The binder, an antibody Fv, covers a stretch of β-strand on a host attachment protein from Pseudomonadota, together with neighbouring helical residues and a short loop. All structures and outcomes described here are computed, and none rests on a binding measurement.

Target sequence: MNKIWVLVANQAEAQFYACKRLPGKLVPTGALINEEGAAHARDLISDAPGRVHDRTGNARHMMEPDTAVKVEIRRRFVKEIVGRLEAAHQRRDFDELVVLAAPAVLGVIRKTMTSGLAKTVIREMPKDLIGQSLDKIEAQLKREFELV

Starting design: VH: QVQLPESGPRLVKPSETLSLTCSVSGESISNRYYLWTWIRQHPGKGLEWIGNINSSGSTNYSPSLKTRLTISIDTSKNQFYLRLNSATAADTAVYYCARAPGYSSGVLFFGEGQIVWGQGTTVTVSS VL: DIVMTQSPLSLPVTPGEPASISCRSSQSLELLPNLHFLDWYLQKPGQSPQLLIYLASSRASGVPDRFSGSGSGTYFTLKISRVEAEDVGVYYCMQNVQNPLTFGQGTKVEIK

Co-folded model of the target and the binder:
Amino acid sequence: MNKIWVLVANQAEAQFYACKRLPGKLVPTGALINEEGAAHARDLISDAPGRVHDRTGNARHMMEPDTAVKVEIRRRFVKEIVGRLEAAHQRRDFDELVVLAAPAVLGVIRKTMTSGLAKTVIREMPKDLIGQSLDKIEAQLKREFELV
Amino acid sequence: QVQLPESGPRLVKPSETLSLTCSVSGESISNRYYLWTWIRQHPGKGLEWIGNINSSGSTNYSPSLKTRLTISIDTSKNQFYLRLNSATAADTAVYYCARAPGYSSGVLFFGEGQIVWGQGTTVTVSS
Amino acid sequence: DIVMTQSPLSLPVTPGEPASISCRSSQSLELLPNLHFLDWYLQKPGQSPQLLIYLASSRASGVPDRFSGSGSGTYFTLKISRVEAEDVGVYYCMQNVQNPLTFGQGTKVEIK
Repeated sequence: MNKIWVLVANQAEAQFYACKRLPGKLVPTGALINEEGAAHARDLISDAPGRVHDRTGNARHMMEPDTAVKVEIRRRFVKEIVGRLEAAHQRRDFDELVVLAAPAVLGVIRKTMTSGLAKTVIREMPKDLIGQSLDKIEAQLKREFELV
Repeated sequence: QVQLPESGPRLVKPSETLSLTCSVSGESISNRYYLWTWIRQHPGKGLEWIGNINSSGSTNYSPSLKTRLTISIDTSKNQFYLRLNSATAADTAVYYCARAPGYSSGVLFFGEGQIVWGQGTTVTVSS
Repeated sequence: DIVMTQSPLSLPVTPGEPASISCRSSQSLELLPNLHFLDWYLQKPGQSPQLLIYLASSRASGVPDRFSGSGSGTYFTLKISRVEAEDVGVYYCMQNVQNPLTFGQGTKVEIK
């Protein structure tokens, strides 16, 4: 029996799922939150009236990171994603991997994987499905694996 | 395998400082993937999270204990510590140290990165 | 603080029969879409707590499949399909959404 994991990722978030078969039911096994996204999400700031969430909780003068900083943040985040996949693979938590990731993240994932981990990848889709319900992610996988 | 024995005085007088040491073996306390955690269990009651510290020395404290609480880490000894000032009878509990999954390079992790618990040590605050 | 409320607090069981424990939180534990940050622990007599279920429904490594977790939002259930003698102890739910991390009061499961 091959154990299958599904990675769903973008630059802010990665979600790890296990399933017994594709198409099939996904069971979550973990998540990673990029700290900027985590501060954003956890800082569900204020339900207090009149407060608009800013990205870092800083005052009204927030500057967005420049392109070079965004690239480095993405690279570090992908290292954490791949590191978790490597550890899970060494524990034999999965034999086969499906990757559903935003295109820029998918590209960095490919560059970061060891050859051993890369051999587990049976399918890649350059799609950002973060925020989609499990039903919709499962439906996307059903369409993908039924066409083969 | 990872072990986290707790040590320190088992009897503390009221108003004195409760001090405990967690000695980590089987892995380096400098591992950036973990939060080094204190949790206590009151007699006949449930579990209460006290706080944690990462390998860089950054701490999070329970708000109810924050004014009396210090958690510190010594990576050279592979130990982390609990100090709770001004002890009262309400601080009588079994104290656990624990390794919990946590931050890594600006990334939060959630998953089976299982909390590994110490064996627990009973501290009684009494005259 | 997120308040975690378990029911029942005491659960006498007959071996071979099912058991069910509920956990309610004072606010949603769905921090991310599809992910509910609720864990279940078992503390067997004389032992430290050990993880059974994480992310509301995922069994930890080595946990028998007679244990299952379900629920969403603010209401969660741990089920044991057939209780065995080794399942006695105190069961705790814990939220992992925000500090302070908080636990339910515990449910003591024991053989009748």

Binder residues carry the prefix H: (heavy chain) or L: (light chain), target residues carry none, and numbering is sequential along each chain. At the start, CDR-H3 pairs its backbone with A31, I33 and E35, CDR-L1 reaches Q15 and G131 to L134, and CDR-L2 rests on P28 and T29. Each step is made on the working design, the best so far, and compared with it.

With H:Y33R, predicted association with the target holds about level. The CDR-H1 tyrosine lies against R84, whereas the arginine forms a salt bridge with E80. One interaction appears to compensate for the other, and the working design stays as it is.

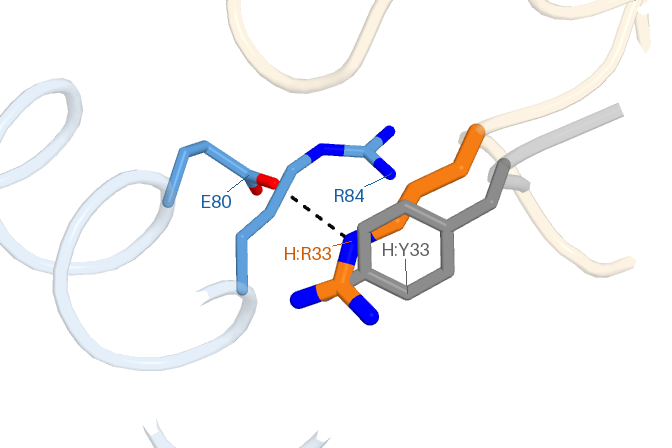
H:Y33R beside E80 and R84, with the old side chain in gray, the new one in orange and target residues in blue. Here and below, any dashes link polar atoms that lie close in one sampled model; the discussion ignores those that don't recur across predictions.

The model suggests that L:N34L leaves affinity far lower than before. The CDR-L1 asparagine hydrogen-bonds to the backbone of Q132 and L134 and sits against S133 and L134. The variant cannot be placed reliably, plausibly because a leucine side chain cannot supply those bonds.

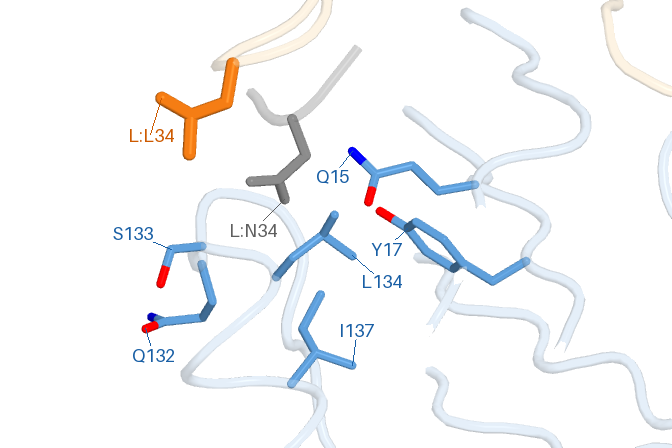
L:N34L among Q15, Y17, Q132, S133 and L134.

L:P33D is predicted to impair binding severely. The proline rests on G131 and its backbone bonds to Q15, while the aspartate variant has no dependable bound structure. Repulsion from nearby E13 is one possible cause.

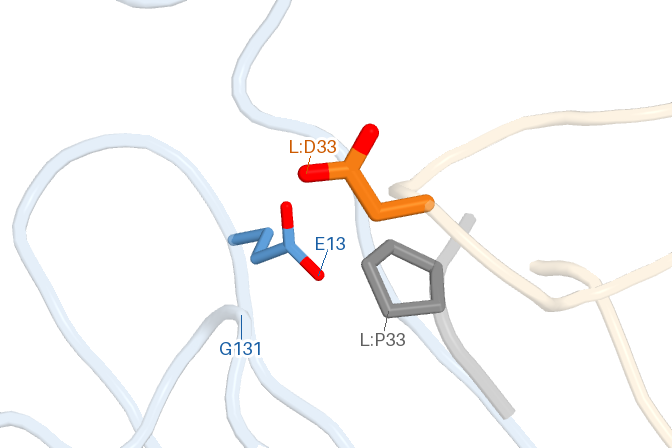
L:P33D with E13 and G131.

Per the model, H:V107S+H:G111N probably impairs recognition of the target. In CDR-H3, the valine nestles against L32, F77 and E80, and the glycine only grazes T29 and G30. The new contacts are uncertain. Serine may give up nonpolar packing and asparagine may crowd the strand, but this step cannot separate the two.

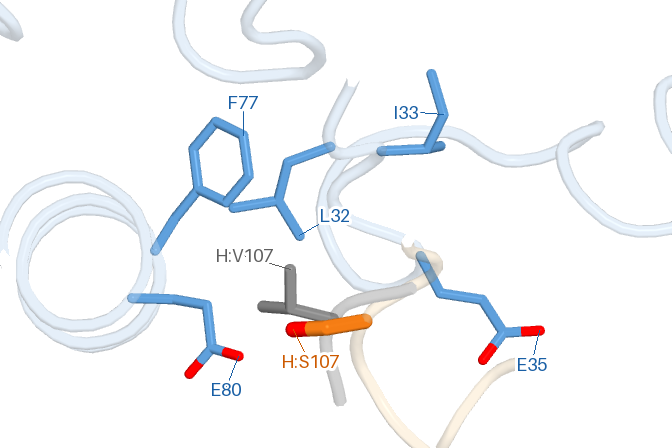
H:V107S with L32, F77 and E80.

When H:V107H+L:V97E is introduced into the working design, predicted binding is greatly weakened. The complex is too uncertain to show new contacts. Histidine may be too bulky and polar for the site between L32, F77 and E80. L:V97 has no consistent contact with the target, although a new charge there could still contribute.

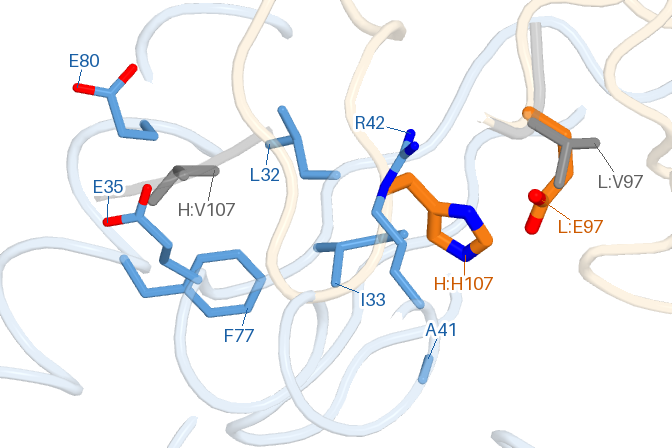
H:V107H+L:V97E laid onto the earlier design's pose, with L32, R42, F77 and E80.

L:L55E leaves the modelled hold on the target much looser. This CDR-L2 leucine covers P28 and T29, and no trustworthy arrangement emerges with glutamate. A carboxylate would likely shed water there without finding a compensating partner. The working design is still the starting one.

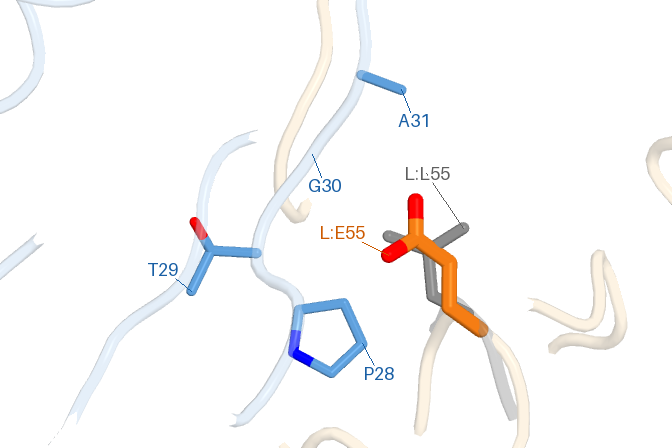
L:L55E superimposed on the earlier design's pose, beside P28, T29 and G30.

With H:L108K, computed association with the target improves. Leucine and lysine make the same backbone hydrogen bond with I33, so the contacts alone do not explain the gain. A positive charge near E35 may help. The edit is carried forward.

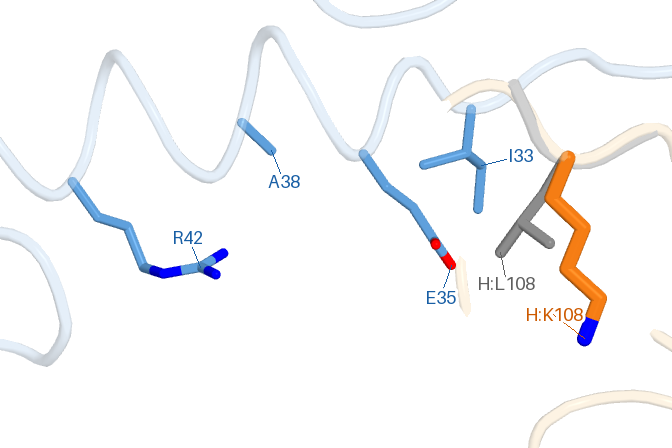
H:L108K with I33, E35, A38 and R42.

The model suggests that H:G106Y lowers affinity sharply. Glycine pairs with the backbone of both E35 and E36. Tyrosine keeps only the E35 bond and lays its ring against E36 and R76. Salt bridges appear from H:R32 to E80 and from H:K108 to E35, yet they apparently cannot offset the disturbed backbone pairing.

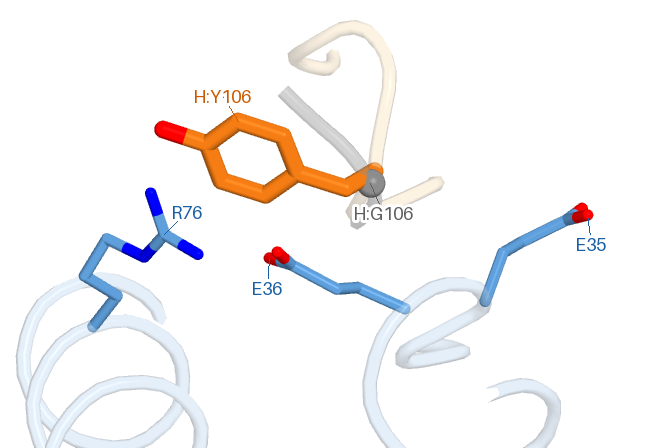
H:G106Y with E35, E36 and R76.

H:V107L is expected to impair binding. Leucine still meets F77 and E80, but touches N34 instead of L32. The site seems to select for shape as well as nonpolar character, preferring the compact, β-branched valine.

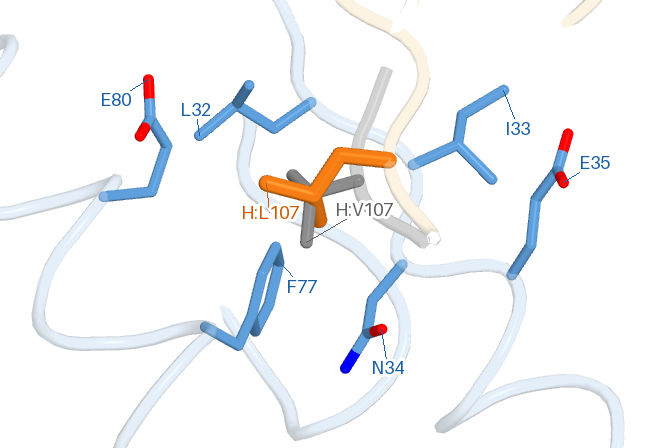
H:V107L among L32, N34, F77 and E80.

Per the model, H:F109Y probably enhances recognition of the target. Both rings lie against L32 and R84, and no new hydrogen bond accounts for the improvement. The hydroxyl may simply suit the polar surroundings of the arginine. The edit joins H:L108K in the working design.

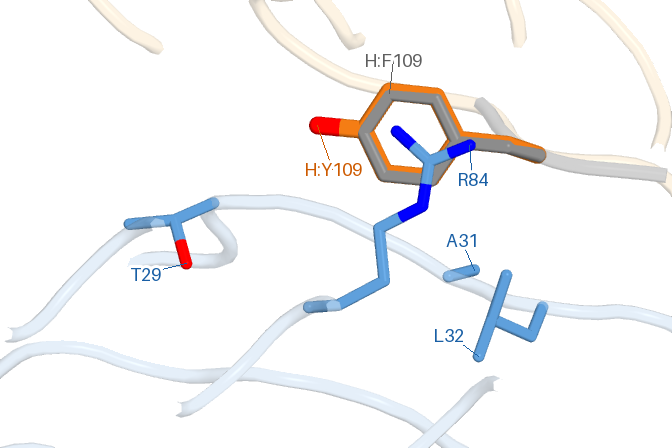
H:F109Y with T29, A31, L32 and R84.

When H:Y109S+L:L55I is introduced, modelled binding is much weakened. Serine hydrogen-bonds to R84 but lacks the ring that covers L32 and R84, while isoleucine keeps T29 and G30 and loses P28. Elsewhere, the H:F110 backbone bonds to R84, and H:E112 gains a backbone bond with T29 and a salt bridge with R91. These polar gains seem not to replace the lost packing, though neither edit can be blamed alone.

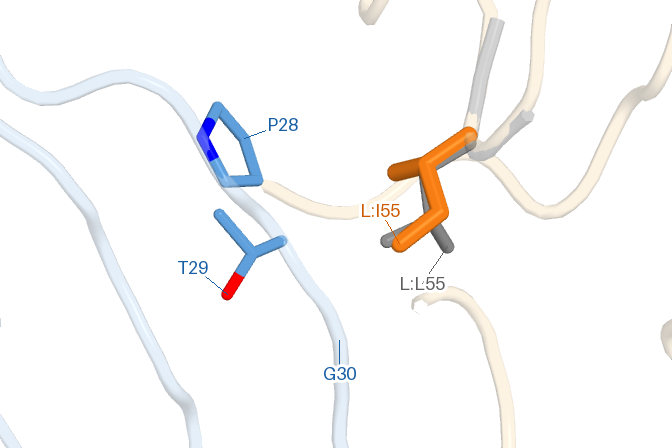
L:L55I beside P28, T29 and G30.

H:G111R leaves the predicted grip on the target far looser. Glycine merely brushes T29 and G30, and the arginine variant cannot be positioned with confidence. So light a contact may conceal a lack of room for a side chain, or a backbone shape that glycine adopts most easily.

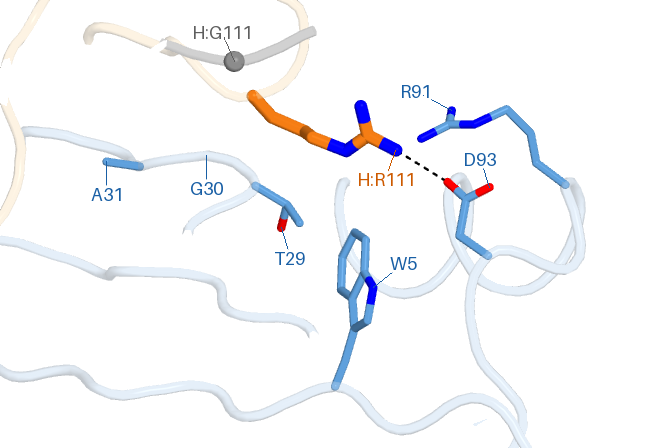
H:G111R with T29, G30, R91 and D93.

With H:G106A, association deteriorates in the model. Like tyrosine, alanine keeps the backbone bond with E35 and exchanges the one with E36 for packing. H:S104 also loses its hydrogen bond to E80, and L:L55 its contact with G30. Even a methyl group appears to disturb this part of the loop.

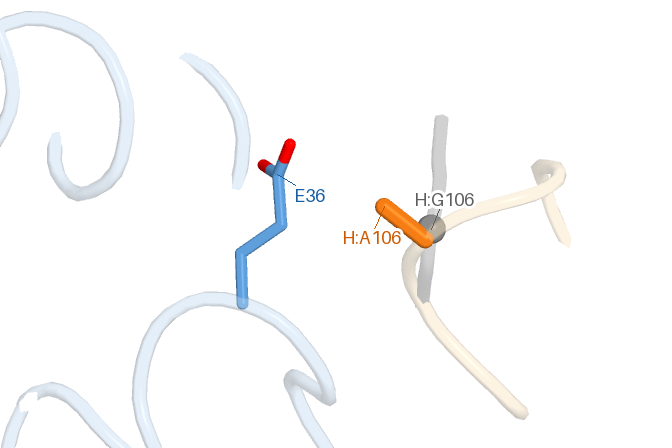
H:G106A next to E36.

The model suggests that H:G111K+L:L35T leaves affinity far below that of the working design. The edits replace the glycine skimming T29 and G30 and a leucine resting on Q15 and P28, and the resulting contacts are unresolved. The outcome fits a need for glycine at H:111, but lost leucine packing could matter too.

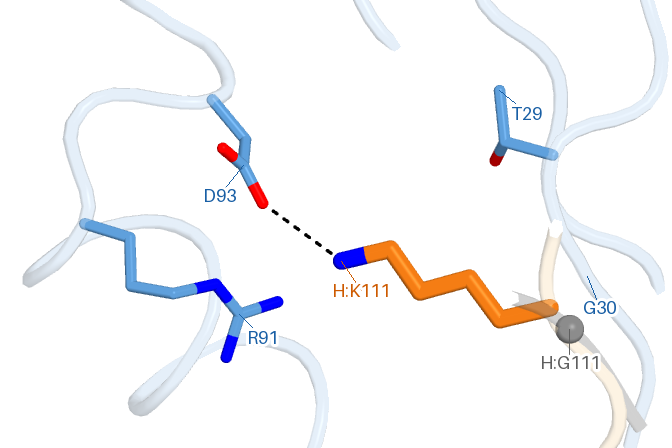
H:G111K with T29, G30, R91 and D93.

H:Y109G is predicted to impair binding greatly. Where tyrosine presses against L32 and R84, glycine hardly reaches them or A31. H:F110 picks up packing with A31 and a backbone bond to R84 without rescuing the variant. This single edit suggests that the ring is a major support of the interface.

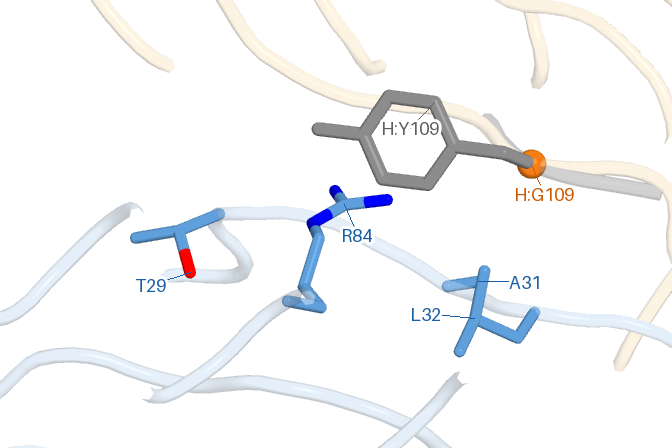
H:Y109G with A31, L32 and R84.

Per the model, H:Y103G+L:P33K probably enhances recognition. Neither residue at H:103 contacts the target consistently. At L:33, the proline by now touches only G131, whereas lysine extends along G131, Q132 and S133 and bonds to Q15 through its backbone. L:L35 also gains contact with Y17. Broader coverage by CDR-L1 is a plausible explanation, but an indirect effect of H:Y103G cannot be excluded. Both edits are kept.

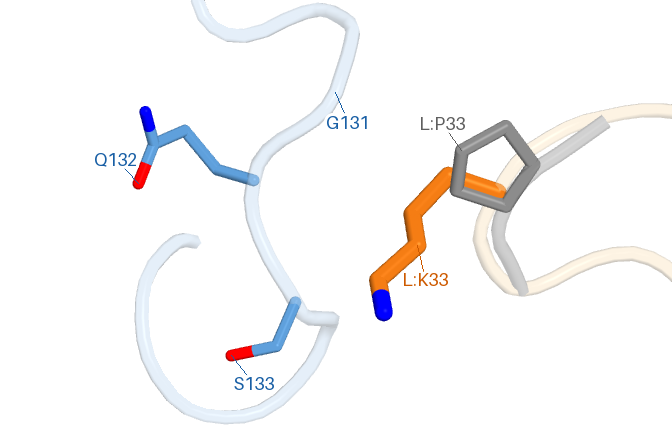
L:P33K alongside G131, Q132 and S133.

When L:K33L+L:N34M is introduced, computed binding is severely weakened. Leucine loses the Q15 bond and retains only a faint contact with G131. Methionine meets S133 but makes none of the asparagine's bonds to Q132 and L134. L:L35 also leaves Y17, and L:L55 leaves T29. The edits are not separated here, although the result agrees with that of L:N34L.

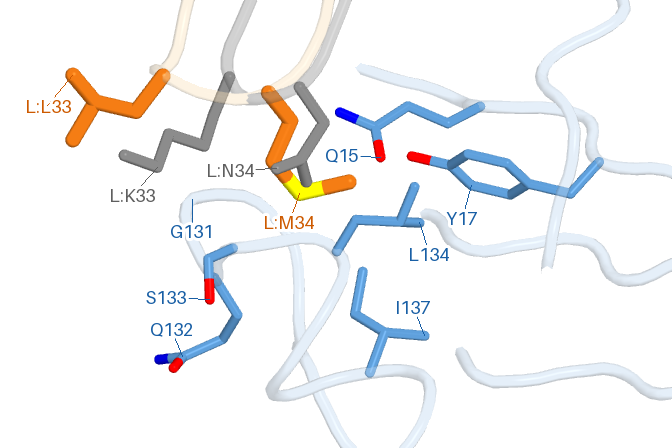
L:K33L+L:N34M with Q15, Y17 and G131 to L134.

The best design overall is H:Y103G+H:L108K+H:F109Y+L:P33K. It is predicted to bind far better than the starting design, and its interface is modelled with confidence.

Final design: VH: QVQLPESGPRLVKPSETLSLTCSVSGESISNRYYLWTWIRQHPGKGLEWIGNINSSGSTNYSPSLKTRLTISIDTSKNQFYLRLNSATAADTAVYYCARAPGGSSGVKYFGEGQIVWGQGTTVTVSS VL: DIVMTQSPLSLPVTPGEPASISCRSSQSLELLKNLHFLDWYLQKPGQSPQLLIYLASSRASGVPDRFSGSGSGTYFTLKISRVEAEDVGVYYCMQNVQNPLTFGQGTKVEIK

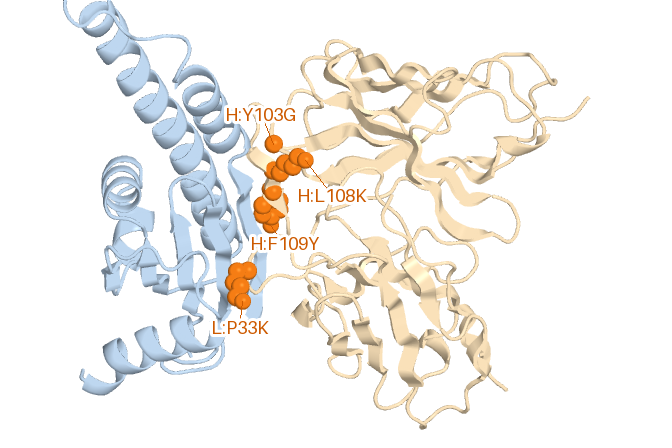
The whole final complex, with the target in pale blue, the binder in pale orange and side chains that differ from the start as orange spheres.

Against this target, the predictions favor a CDR-H3 whose backbone pairs with E35, I33 and A31 through H:106, H:108 and H:110. Along that loop they prefer glycine at H:106 and H:111, valine at H:107 against L32, F77 and E80, and an aromatic ring at H:109 against L32 and R84, with tyrosine ahead of phenylalanine. Lysine is preferred to leucine at H:108, where it forms a salt bridge with E35 in the final complex.

In the light chain, they favor asparagine at L:34 to bond with the target backbone and leucine at L:55 over P28 and T29. Lysine at L:33 lies well along G131 to S133, though it is tested only together with H:Y103G. They argue against adding side chains at H:106 or H:111, reshaping H:V107, removing the H:109 ring, making L:34 nonpolar, or placing acidic residues at L:33 or L:55. In these steps, new salt bridges do not make up for lost backbone pairing or lost packing at the core of the interface.